Interviewer: The target is a flavin reductase from Alphaproteobacteria: MARQIDDARSFWGALGVRATGVAIITAKGESGPSGFLALSATHLAASPPTMTVSVSLTTSAYADIVSFGHFAINYLSKDALDVYERFTARDAPKGAERFTGLDYAAGETGAPVFAKTTGVLECKVEEIIERHGTALVLGTIVWAHDNEGAEPLIHFRGKLKD

The starting binder is a nanobody, numbered sequentially along its chain: QVQLVESGGGLVQPGGSLRLSCAASGISSSRYLMGWYRQAPGKQRELVARSGRVIVISYADSVKGRFTISRDNDKSTVYLQMNSLKPEDTAVYYCNILVYDSEVDGAKESWGQGTQVTVSS

How does it sit?

Designer: All structures and outcomes here are computed, not measured, and real binding may differ. In the binder's CDR1, R31 forms a salt bridge with target D64, and L33 rests on target Y62. In CDR2, R50 pairs with target E130, while I55 and I57 cover target V66. In CDR3, L98, Y100, D105 and A107 line the target's stretch from L57 to A63.

Interviewer: Is the binder improved by Y100F with A107G?

Designer: It appears not; predicted binding worsens greatly. Binder Y100 hydrogen-bonds to the target's L57 backbone, and A107 makes a backbone bond with target T58. The variant has no reliable pose. Phenylalanine lacks the hydroxyl and glycine may loosen the loop, so either could be responsible. The start remains the incumbent, our best design so far.

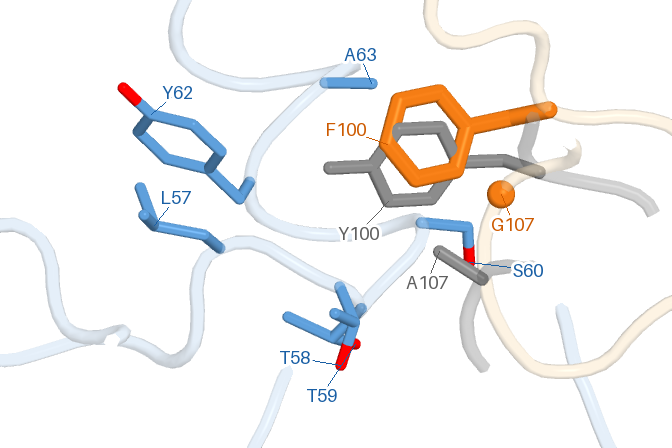
Y100F and A107G beside target L57, T58 and S60, with old side chains gray, new ones orange and target residues blue. Only one of the repeated predictions is pictured each time, with dashes for its possible hydrogen bonds; the text goes by what most predictions agree on, which may be fewer bonds.

Interviewer: How does the I55K, V99I and A107V variant compare in affinity?

Designer: It is predicted to outperform the incumbent, and replaces it. Binder K55 only grazes target V66, where isoleucine packed, and position 99 has no steady contact either way. V107 still rests on target T58 but loses the backbone bond, and binder D105 loses its bond to the target's S60 backbone. These contacts do not explain the gain.

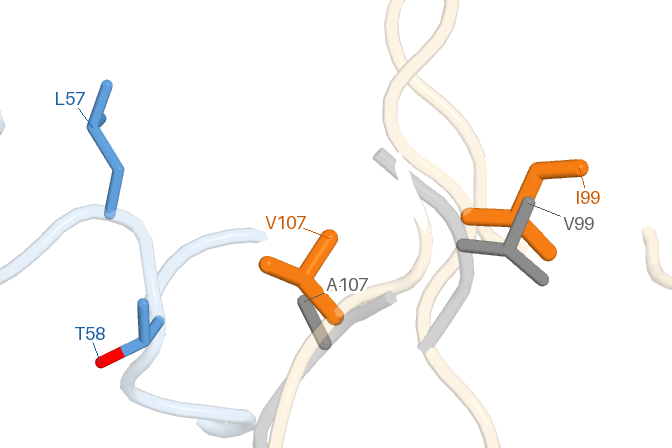
A107V and V99I, with target L57 and T58.

Interviewer: After R31T and D105S, does the binder attach better?

Designer: No, it is expected to attach far less well, so both are dropped. Binder R31 reaches target D64 and the S60 backbone, while D105 brushes target S60 and K94. No dependable pose emerges afterward. Short, neutral threonine probably cannot replace arginine, though D105S may contribute.

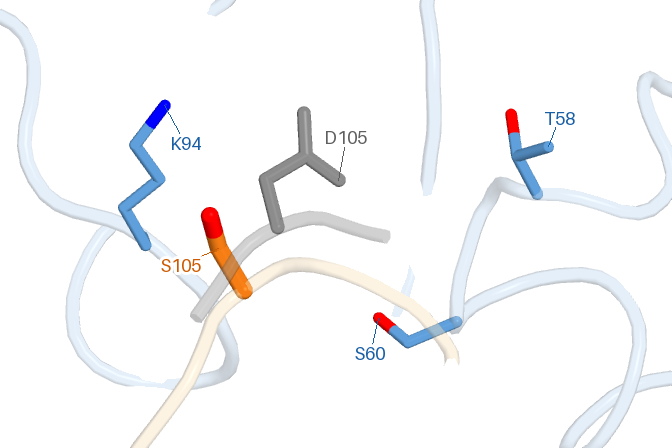
D105S near target T58, S60 and K94.

Interviewer: Do D105T and G106A compromise recognition of the target?

Designer: Yes, predicted recognition suffers, and the incumbent stays. Binder T105 packs against target K94, which aspartate only brushed, while A106 loses glycine's faint contact with target T58. Extra packing may not repay the loss of a negative charge beside lysine, but neither mutation is isolated.

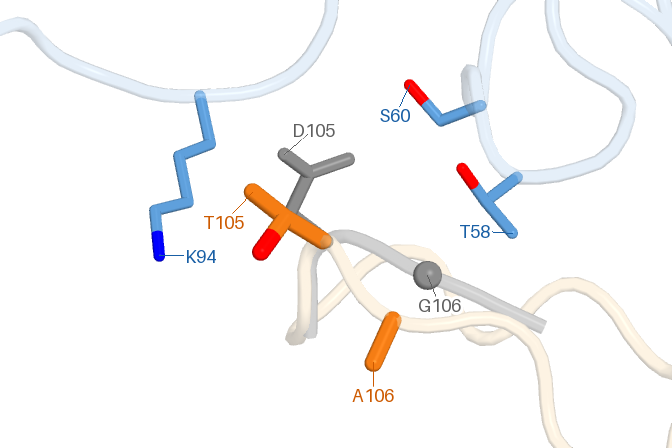
D105T and G106A, with target T58, S60 and K94.

Interviewer: What would you expect G52E and Y100G to do to binding strength?

Designer: Probably weaken it severely, so neither is kept. Binder G52 lightly touches target V66, and Y100 bonds to target L57 while lying against S60 and A63. The variant cannot be placed reliably. Removing the ring plausibly leaves a gap, and glutamate may suit its hydrophobic neighbour poorly.

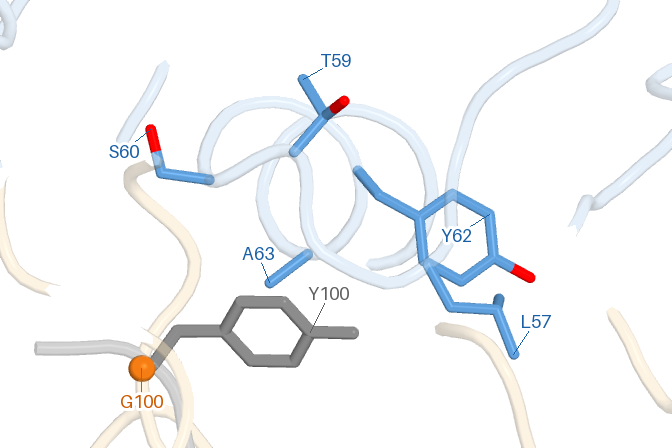
Y100G laid onto the earlier design's pose, with target L57, S60 and A63.

Interviewer: Is the binder improved by K55N and V104T?

Designer: It appears so in the prediction, and both carry forward. Binder N55 still skims target V66 but no longer G69, and T104 now just reaches target K94. Elsewhere, binder R31 gains a hydrogen bond to target S60, and binder D105 settles against that serine and bonds to the target's G95 backbone. The benefit may therefore be indirect.

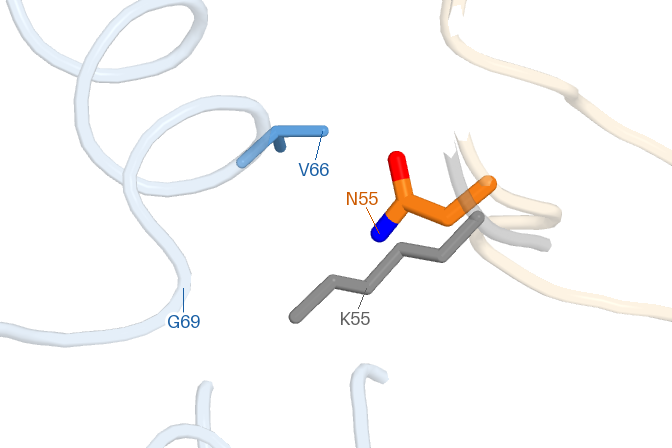
K55N, with target V66 and G69.

Interviewer: How does L33T with Y100F compare with the incumbent?

Designer: Its predicted affinity falls far short, and the pair is discarded. Binder L33 lies against target Y62, and Y100 bonds to the target's L57 backbone; the new arrangement is uncertain. Threonine offers less hydrophobic surface. Both steps containing Y100F fare badly, which suggests the hydroxyl matters without proving it.

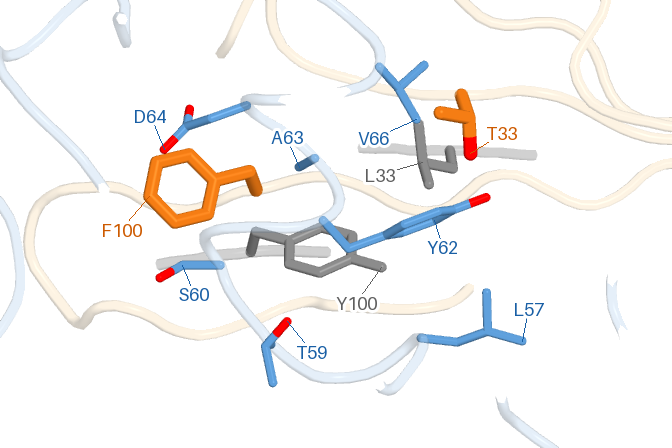
Y100F and L33T near target L57, S60, Y62 and A63.

Interviewer: After R31E and L33Y, does it attach better?

Designer: No, modelled attachment is far poorer, with no trustworthy pose, and the incumbent holds. Where binder R31 paired with target D64, glutamate would bring two negative charges together. Tyrosine may also be too bulky where binder L33 met target Y62.

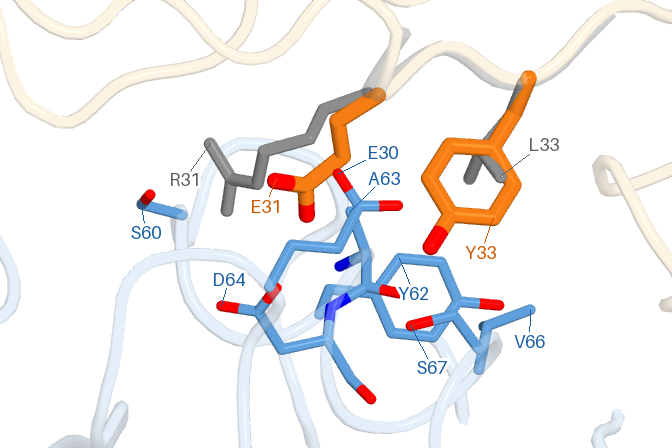
R31E and L33Y laid onto the earlier design's pose, with target S60, Y62 and D64.

Interviewer: Do R31S, Y100G and D105T compromise recognition?

Designer: Yes, severely in the prediction, so none is retained. All three original side chains meet target S60, and binder D105 also has a salt bridge to target R98 in this incumbent. The variant finds no convincing placement, probably because so much of that network goes at once.

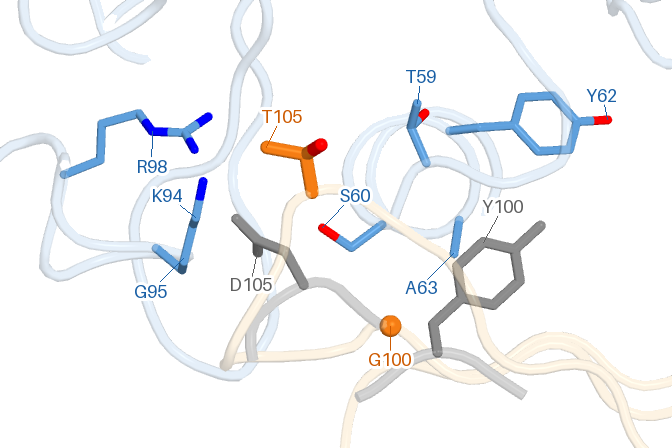
D105T and Y100G, with target S60, A63, K94 and R98.

Interviewer: What should R50F, S58Y and V107L do to binding strength?

Designer: They are expected to weaken it sharply, leaving the incumbent in place. Binder R50 and S58 hold target E130 through a salt bridge and a hydrogen bond, while V107 rests on target T58. The new contacts cannot be assigned. Two aromatic rings probably suit that carboxylate poorly, and leucine may crowd the target's loop.

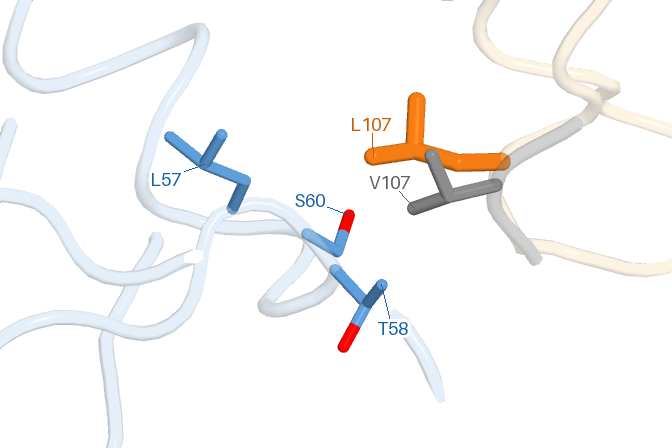
V107L laid onto the earlier design's pose, with target L57, T58 and S60.

Interviewer: Is the binder improved by V54K and E103R?

Designer: It appears so; computed binding improves, making this the incumbent. Binder K54 grazes target S67, where valine had no steady contact, and position 103 only brushes target K94 before and after. Such faint contacts leave the gain unexplained.

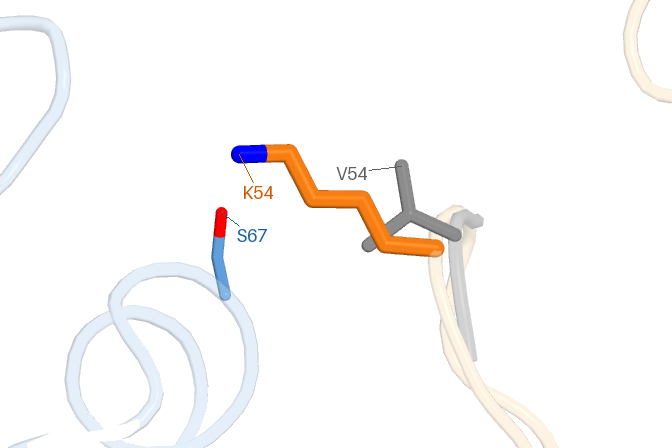
V54K beside target S67.

Interviewer: How does the S102G and V107A variant compare in affinity?

Designer: It is predicted to fall short, and is set aside. Binder G102 loses serine's light contacts with target S31, K94 and G95. A107 regains the backbone bond with target T58, and binder D105 gains one with target S60. However, binder S30 and R31 lose hydrogen bonds to target E30 and S60 respectively, and binder D61 loses its salt bridge to target R131. Those losses may outweigh the local gains.

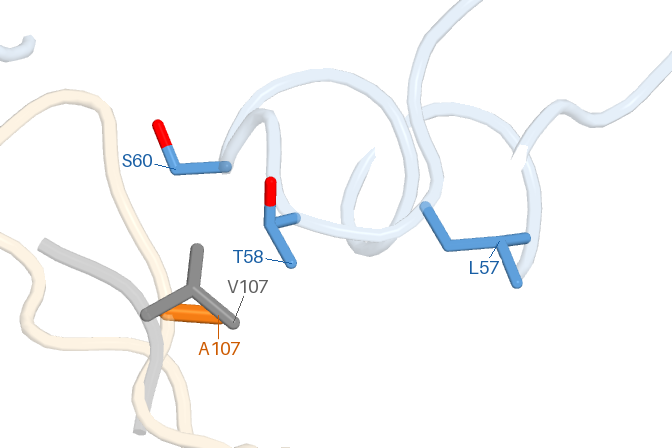
V107A near target L57, T58 and S60.

Interviewer: After R31N and D105T, does the binder attach better?

Designer: No, it is predicted to attach far less well, so the incumbent stands. Binder N31 loses the bonds to target S60 and only grazes D64. T105 keeps its packing against target K94 but loses the links to G95 and R98. Binder N55 gains a bond to the target's V66 backbone, but S58, D61 and L98 lose their contacts. Removing two charged anchors plausibly unsettles the wider interface.

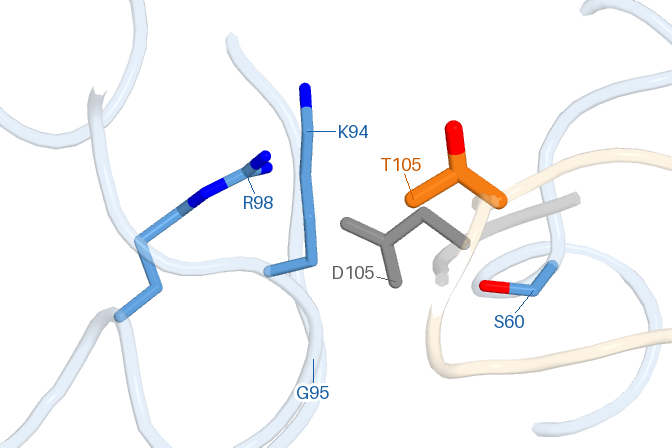
D105T, with target S60, K94, G95 and R98.

Interviewer: Do S58T and G106D compromise recognition?

Designer: No, predicted recognition improves, and both join the incumbent. Binder S58 hydrogen-bonds to target E130; threonine instead packs against that residue and bonds to the target's I128 backbone. Its added methyl may help seat it on this strand. Binder position 106 has no steady contact either way, though it could act indirectly.

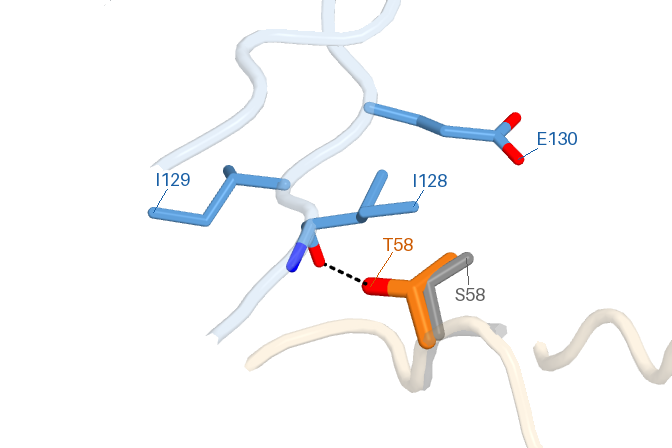
S58T beside target I128, I129 and E130.

Interviewer: What would you expect from R31N and T58R in the binder?

Designer: Much weaker predicted binding, so neither is adopted. Binder N31 again gives up the salt bridge to target D64 and the bonds to S60. Binder R58 trades the bond to target I128 for packing on I129, and lies close to target R131, where like charges probably repel.

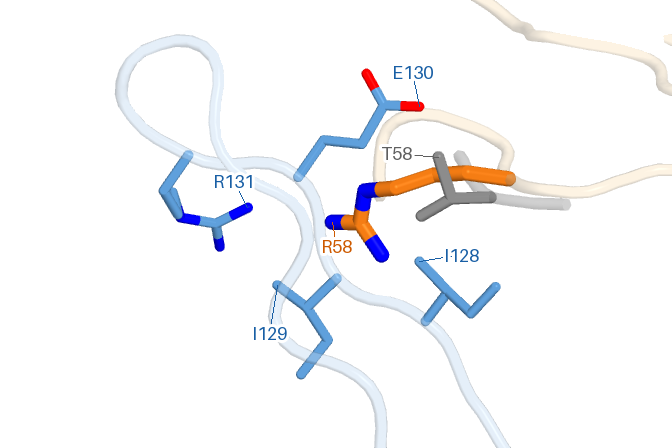
Binder T58R near target I128, I129, E130 and R131.

Interviewer: Which design comes out best overall?

Designer: The one carrying V54K, I55N, S58T, V99I, E103R, V104T, G106D and A107V. It is predicted to bind far better than the start, with a confidently modelled interface.

Its sequence is: QVQLVESGGGLVQPGGSLRLSCAASGISSSRYLMGWYRQAPGKQRELVARSGRKNVITYADSVKGRFTISRDNDKSTVYLQMNSLKPEDTAVYYCNILIYDSRTDDVKESWGQGTQVTVSS

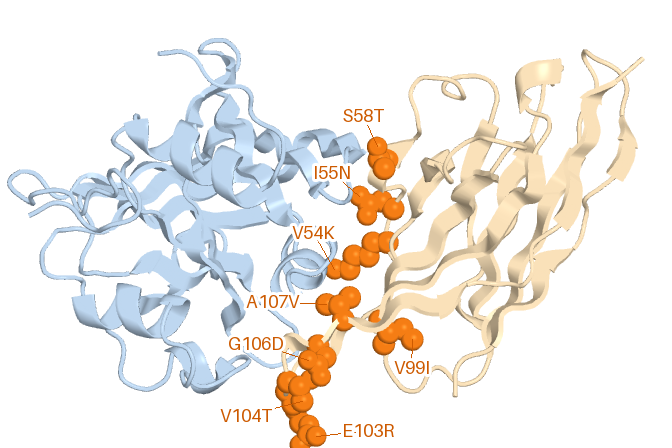
The whole final complex, with the target pale blue, the binder pale orange and side chains that differ from the start as orange spheres.

Interviewer: What does this target want from a binder?

Designer: The predictions favor a network around target S60: arginine at binder 31 to reach target D64, tyrosine at binder 100 to bond to the target's L57 backbone, and aspartate at binder 105 for target G95 and R98. Along the target's I128 to R131 strand, they favor complementary charges from binder R50 and D61, with a small hydroxyl-bearing threonine at 58. Binder L33, L47, I57, L98 and V107 supply hydrophobic packing.

They disfavor shortening or reversing the charge of binder R31, stripping the hydroxyl or ring from Y100, neutralizing D105, and putting bulky or positive side chains at binder 58. Since every step combines mutations, these preferences for individual positions remain inferences.